# Side-chain changes in a minibinder against a Desulfonema ishimotonii glycoside hydrolase

A loop tyrosine, approached by both helices of the starting binder, was the most distinctive residue of the modelled site on the glycoside hydrolase from Desulfonema ishimotonii. The site also offered a second tyrosine, several methionines, an arginine and a stretch of accessible backbone.

Target sequence: MAREISSQEISPPLPAASAQQSPDTVSDAAASIAPYFRKMGIRLDGTENLRLLQAIAQWMGTPYQWGGCSPYGIDCSCLVKFIYETVYGISLHRTSVTMFENDLTPVPPEELREGDVLSFDTKGSGISHVGIYLKANRFVHASLSRGVMISSLDQSYFKKRFISGGRVVRHPAIRLASLSLGELVIVNP

Starting minibinder, 63 residues: QMSFESMLRFHLSLFSSAFKRWRKEGGGSKNPPDREEFMKLMKARFKNFMEYYKEVEEEEEEQ

Co-folded model of the target and the binder:
């Protein structure tokens, strides 16, 4: 009855028959990550968290949407929150301000490391933008005008607006209280 | 080194996969976008990526 009905016919039906071949999905993804980041101006040295790199690549170019949290459009704090949930298994607060106030411990710029959250004042009235540090002063964020992209703390725009690097806090007392119901929660007073 | 076309195909495959993952994690509508909506999303994403990529090329050429 249900015959071969393809609801996929997207853009180019692949050539030749998908005989593109025995794609080893895991191997192909790993083989493509480093060249992909190289094209984005980032050289990888093998120390990076592969799941983070994949998450960054998955979101690159996604348009900005205030309040958005989907591939249709995403805002800066939801990008950070989504990556933290899917890569690190940690639930952060939803907004850049609540994230800064509740989830992070300050980190000096010279001690930034992969995964640290960067906070910026882009409106002149306090924390209004966030991103995730990757390496070499580069970070991923959802830009209002350019969507999800990688930028540098060396760029004058971000240097002038940089407020703080922050590392996600894990307090033993808070963790113990959260685990009473078998769930992990990062709670900030 | 990855060719430009290979980079874009890799990007498309990751977007398709992430979109399916996002829906499985409870993100919004249960149905995927129809073809027109999917192509619109890909165009916007491609435009943003190309603007970023051109900036990277310009920076490397200036130094």
């Amino acid at each position: 009855m249900a015959r071969e009905i393809s609801s996929q016919e997207i853009s180019p039906p692949l050539p030749a028959a998908s005989a593109q071949q025995s794609p080893d999905t895991v191997s192909d993804a790993a083989a493509s990550i480093a060249p992909y980041f190289r094209k984005m101006g980032i050289r990888l040295d093998g120390t990076e968290n592969l799941r983070l790199l994949q998450a960054i690549a998955q979101w690159m170019g996604t348009p900005y949407q205030w309040g958005g949290c989907s591939p249709y459009g995403i805002d800066c704090s939801c990008l950070v929150k989504f990556i933290y949930e899917t890569v690190y298994g940690i639930s952060l607060h939803r907004t850049s301000v609540t994230m800064f106030e509740n989830d992070l411990t300050p980190v000096p710029p010279e001690e930034l490391r992969e995964g640290d959250v960067l906070s910026f004042d882009t409106k002149g009235s306090g924390i209004s933008h966030v991103g995730i540090y990757l390496k070499a002063n580069r970070f991923v964020h959802a830009s209002l005008s350019r969507g999800v992209m990688i930028s540098s703390l060396d760029q004058s725009y971000f240097k002038k607006r940089f407020i703080s690097g922050g590392r996600v806090v894990r307090h033993p007392a808070i963790r113990l209280a959260s685990l009473s119901l078998g769930e992990l929660v990062i709670v900030n007073p | 080194q990855m060719s430009f076309e290979s980079m874009l195909r890799f990007h498309l495959s990751l977007f398709s996969s992430a979109f399916k993952r996002w829906r499985k994690e409870g993100g919004g509508s249960k149905n995927p976008p129809d073809r027109e909506e999917f192509m619109k999303l890909m165009k916007a994403r491609f435009k943003n990526f190309m603007e970023y990529y051109k900036e990277v090329e310009e920076e490397e050429e200036e130094q």

All structures and binding outcomes described here were computed predictions, and none was measured experimentally. Each variant was compared with the parent sequence, meaning the highest-ranked design at that point.

## M7F

M7F, in the binder's first helix, ranked lower than the parent sequence. Met7 had rested against target Tyr36 and Lys39, whereas the variant could not be placed reliably. A rigid aromatic ring may have suited this space less well than flexible methionine.

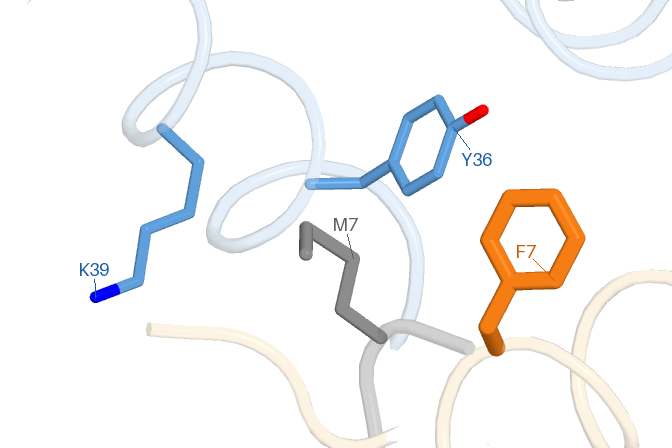
M7F beside target Tyr36 and Lys39, with the old side chain in gray, the new one in orange and target residues in blue. Here and below, any dashes link polar atoms that lie close in one sampled model; a bond that most other predictions lack is treated as absent in the text.

## E51P

E51P, in the second helix, brought a large predicted loss. Glu51 had only grazed target Arg146, so that contact was unlikely to explain why the complex became uncertain. Proline lacks a backbone amide hydrogen and probably disrupted a helix carrying much of the interface.

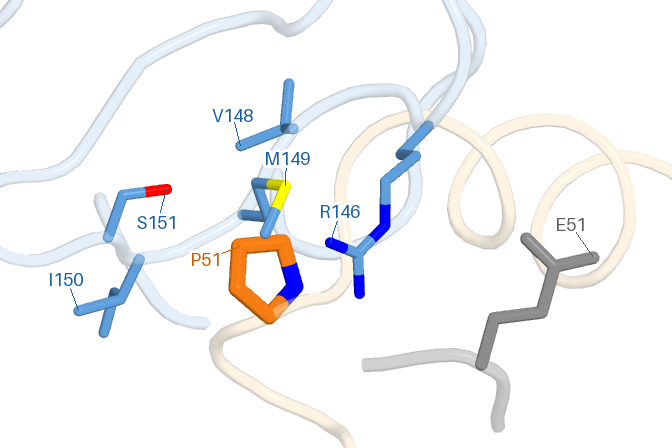
E51P laid onto the earlier design's pose, near target Arg146, Met149 and Ile150.

## R21K

Predicted affinity rose with R21K, in the first helix, and the change was carried forward. Neither side chain touched the target consistently, but the binder shifted. Its Met7 and Tyr53 reached target Met40 and its Phe38 met the loop tyrosine, Tyr72, while its Trp22 lost a hydrogen bond to the target's Cys69 backbone. The benefit appeared indirect, and the contacts did not reveal what caused the shift.

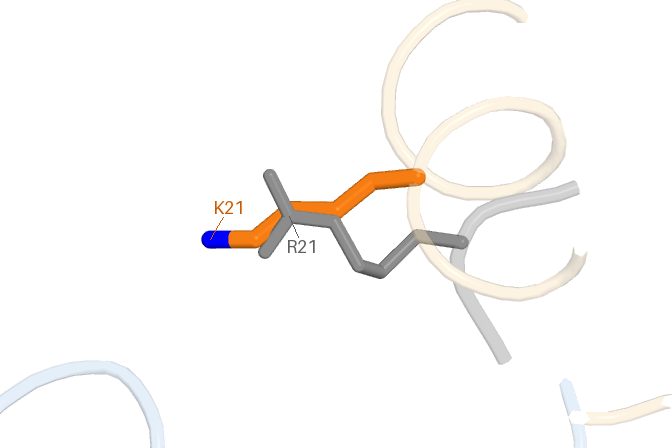
R21K, with no target residue close enough to be drawn.

## R45S

The second-helix variant R45S ranked far lower. Arg45 had lain against target Gly61 and formed hydrogen bonds with Thr62 and the backbone of Gln58. Serine was probably too short to reach these partners, and no dependable binding arrangement emerged.

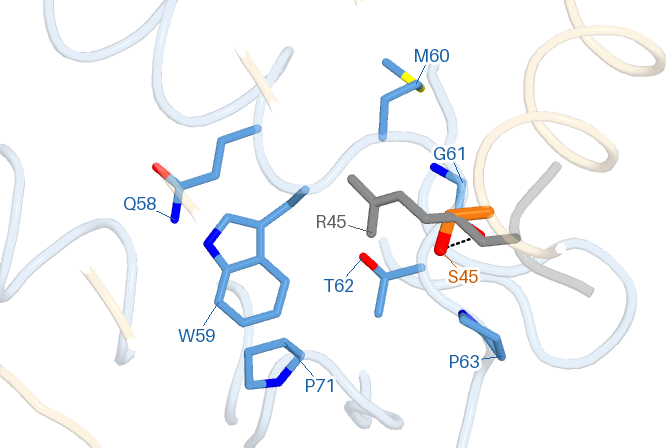
R45S with the target segment from Gln58 to Pro63, and Pro71.

## F49Y

With F49Y, in the second helix, predicted affinity fell sharply. Phe49 had packed against target Tyr36 and Met40, and the added hydroxyl left the binder's position unresolved. A plausible cause was the cost of crowding a polar group into a largely nonpolar contact.

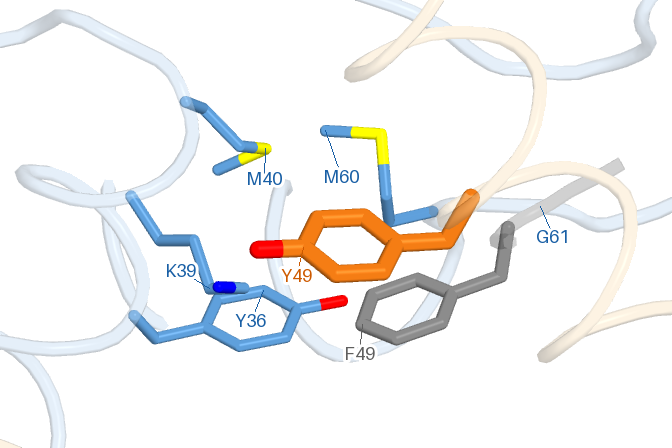
F49Y among target Tyr36, Met40 and Met60.

## M7L

M7L gave a predicted loss. Binder Met7 had by now spanned target Tyr36, Lys39 and Met40, but leucine retained only Tyr36. The binder moved, and new hydrogen bonds from its Ser17 and Trp22 came with lost packing at its Phe38 and Tyr53. Together with M7F, this suggested that methionine's unbranched reach mattered beyond hydrophobicity alone.

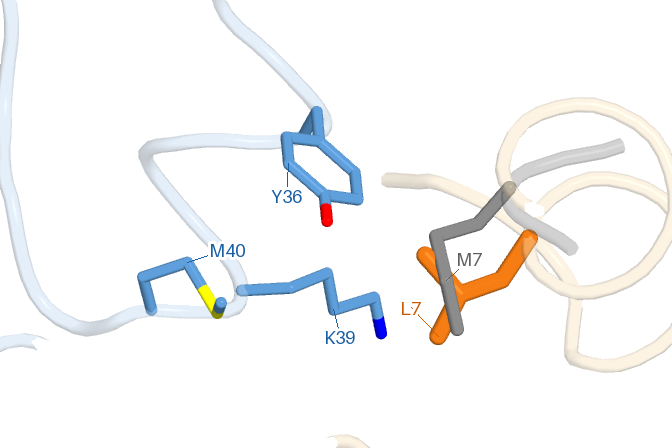
M7L beside target Tyr36, Lys39 and Met40.

## E55M

A large predicted loss followed E55M, in the second helix. Glu55 had formed a salt bridge with target Arg146. Methionine offered similar length without the negative charge, and the variant had no well-defined placement, which pointed to a role for the ion pair.

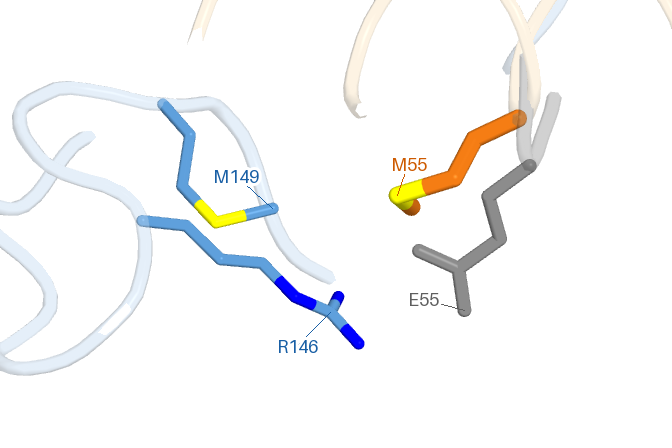
E55M near target Arg146 and Met149.

## E55F

E55F ranked far below the parent sequence. Although an aromatic ring can stack against arginine, replacing the salt bridge to target Arg146 with phenylalanine yielded no convincing complex. Both changes at this position were consistent with a preference for an acidic side chain.

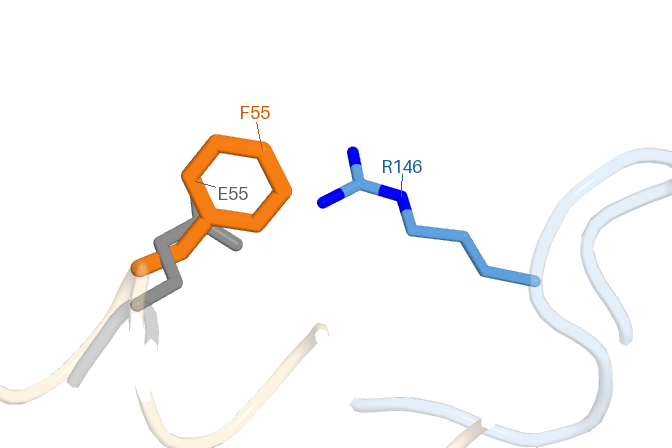
E55F beside target Arg146.

## N48T

Predicted affinity fell steeply with N48T, in the second helix. Asn48 had donated a hydrogen bond to the backbone of target Gly61 and packed against that residue and Arg146. The variant's binding geometry was uncertain, perhaps because threonine, shorter and branched near the backbone, could not reproduce the amide's reach.

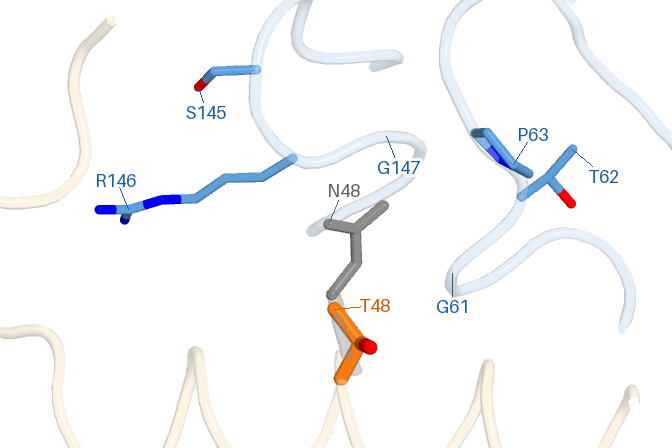
N48T near target Gly61, Thr62 and Arg146.

## V56A

V56A, farther along the second helix, ranked much lower. Val56 had leaned on target Met40, and with alanine the binder could not be positioned with confidence. Trimming the side chain presumably left that nonpolar patch less well covered.

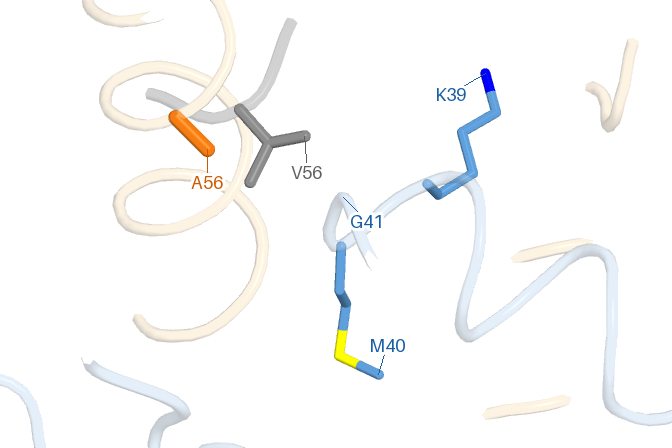
V56A beside target Lys39, Met40 and Gly41.

## R45Y

R45Y produced a large predicted loss. The hydrogen bonds from binder Arg45 to target Thr62 and the Gln58 backbone gave way to an ill-defined complex. Since neither small serine nor bulky tyrosine had served, the position seemed to depend on arginine's combination of length, flexibility and hydrogen-bond donors.

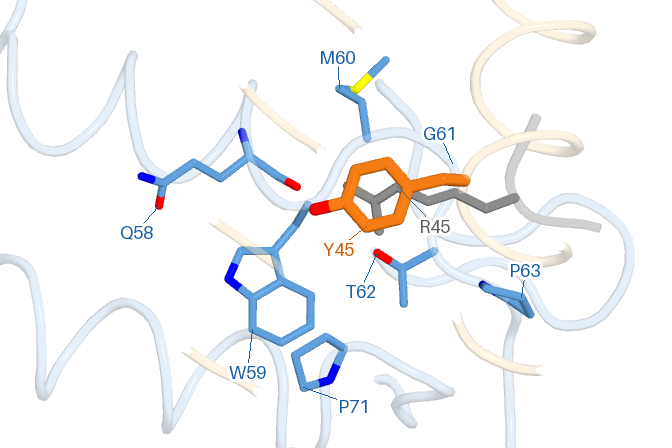
R45Y laid onto the earlier design's pose, with target Gln58 to Pro63 and Pro71.

## L12Y

The first-helix variant L12Y ranked far lower. Leu12 had made no persistent contact with the target, yet tyrosine left the binder without a reliable placement. The contacts did not explain this result, although disturbed packing within the binder was one possibility.

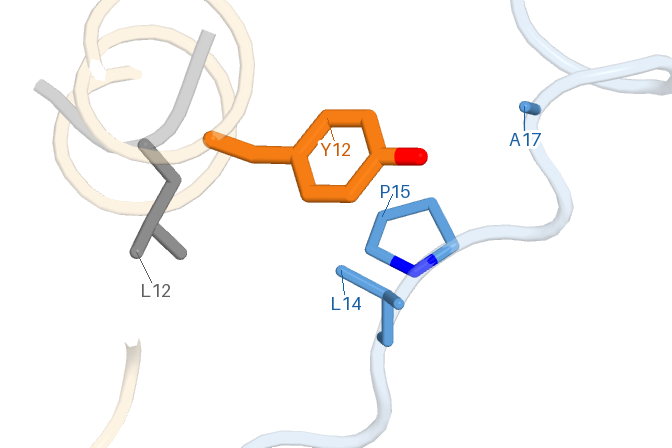
L12Y with the target's Leu14, Pro15 and Ala17.

## L41A

L41A, in the second helix, gave a predicted gain and joined R21K in the parent sequence. Alanine still touched target Tyr72, as leucine had, but the binder settled differently. Its Leu14 reached target Tyr36 and its Ser17 gained packing and a hydrogen bond with Gln58, while its Met2 lost contacts with Pro35, Tyr36 and Lys39. The smaller side chain may have allowed the first helix to sit more favorably.

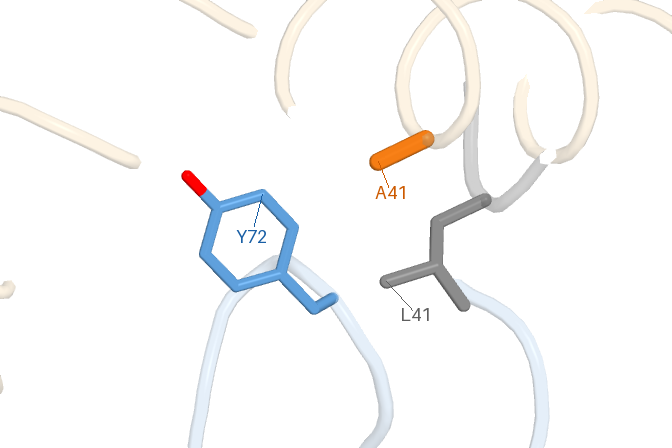
L41A beside target Tyr72.

## A18L

A18L, in the first helix, ranked higher and was retained. Ala18 had touched only target Gln58, whereas leucine extended to Trp59 and Pro71 as well, probably filling nonpolar space that a methyl group had left open. Nearby, binder Lys21 gained a hydrogen bond to Gln58, and binder Ser17 stopped packing against that residue.

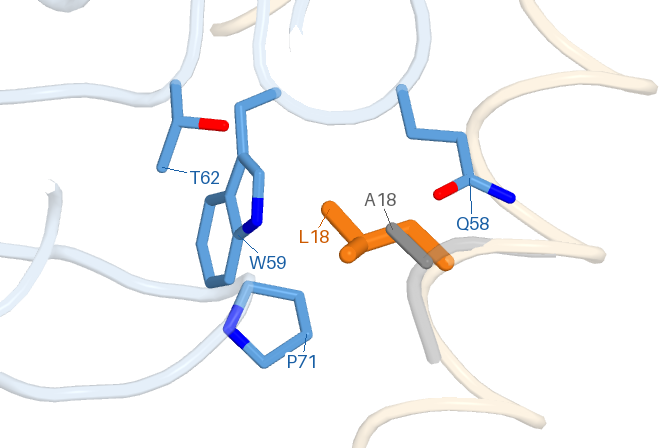
A18L among target Gln58, Trp59, Thr62 and Pro71.

## Y52I

Y52I, in the second helix, led to a large fall in predicted affinity. Tyr52 had packed against target Met40, Met60, Met149 and Ile150 while forming a hydrogen bond to the Met40 backbone. Isoleucine kept only the packing on Met40. The binder shifted, and new hydrogen bonds from its Arg45 and Asn48 apparently could not offset the missing ring and hydroxyl.

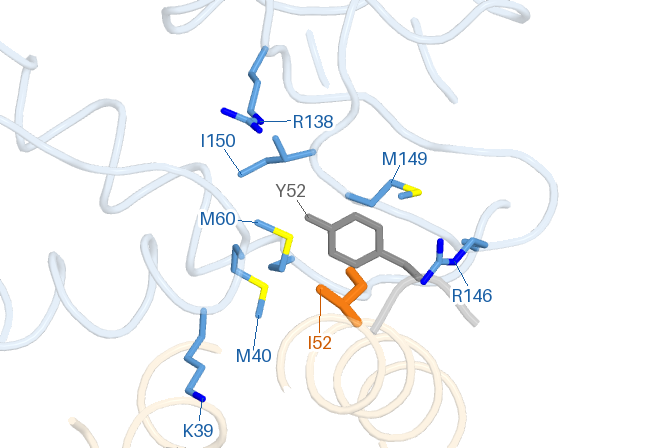
Y52I among target Met40, Met60, Met149 and Ile150.

## Y52Q

Y52Q ranked much lower than the parent sequence. Glutamine reached target Met40 and Met149, but lost Met60, Ile150 and the backbone hydrogen bond. Elsewhere, binder Trp22 and Glu25 parted from target Phe82. Neither a nonpolar nor a polar replacement had matched tyrosine, suggesting that the pocket favored a broad ring tipped with a hydroxyl.

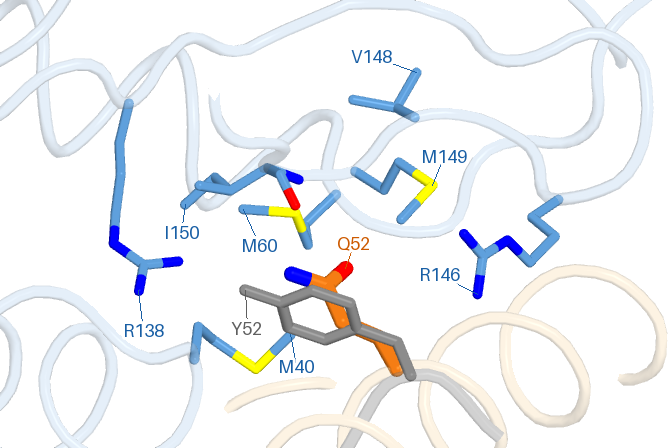
Y52Q with target Met40, Met60, Met149 and Ile150.

## E37M

E37M, in the second helix, left predicted affinity essentially unchanged and was not adopted. Methionine lay against target Tyr72 just as glutamate had, so this contact seemed to depend little on charge.

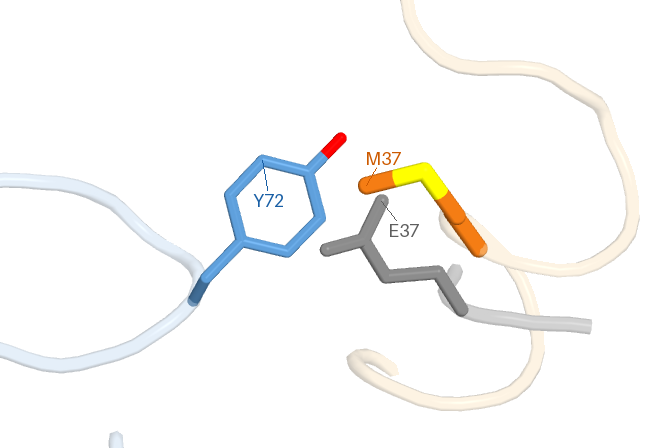
E37M beside target Tyr72.

## The design combining A18L, R21K and L41A

The best design carried A18L, R21K and L41A. It ranked far higher than the starting sequence, and its interface was predicted with confidence.

Final sequence: QMSFESMLRFHLSLFSSLFKKWRKEGGGSKNPPDREEFMKAMKARFKNFMEYYKEVEEEEEEQ

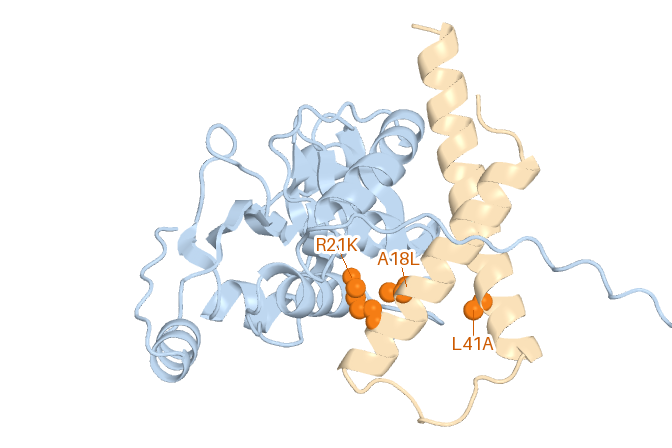
The whole final complex, with the target in pale blue, the binder in pale orange and side chains that differ from the start as orange spheres.

The predictions favored a second helix that paired nonpolar packing with well-placed polar groups. Binder Phe49, Tyr52 and Val56 covered the methionine-rich patch around target Met40, with Tyr52 also bonding to its backbone. Alongside them, the preferred residues were arginine at 45 and asparagine at 48, for the target backbone between Ala57 and Gly61, and glutamate at 55, opposite target Arg146. Facing target Tyr72, small alanine was favored over leucine at 41, while position 37 accepted glutamate or methionine.

On the first helix, the predictions favored flexible methionine at 7, leucine at 18 against target Trp59 and Pro71, and lysine at 21 near Gln58. Binder Phe10, His11 and Leu14 met target Tyr36, and binder Phe15, Phe19 and Trp22 covered the loop bearing Pro71 and Tyr72, although these positions were never varied. The changes to avoid, by the same predictions, were proline within the second helix, an added hydroxyl at 49, a smaller side chain at 56, loss of the polar contacts at 45, 48, 52 or 55, and tyrosine at 12, even though leucine there had no lasting contact with the target.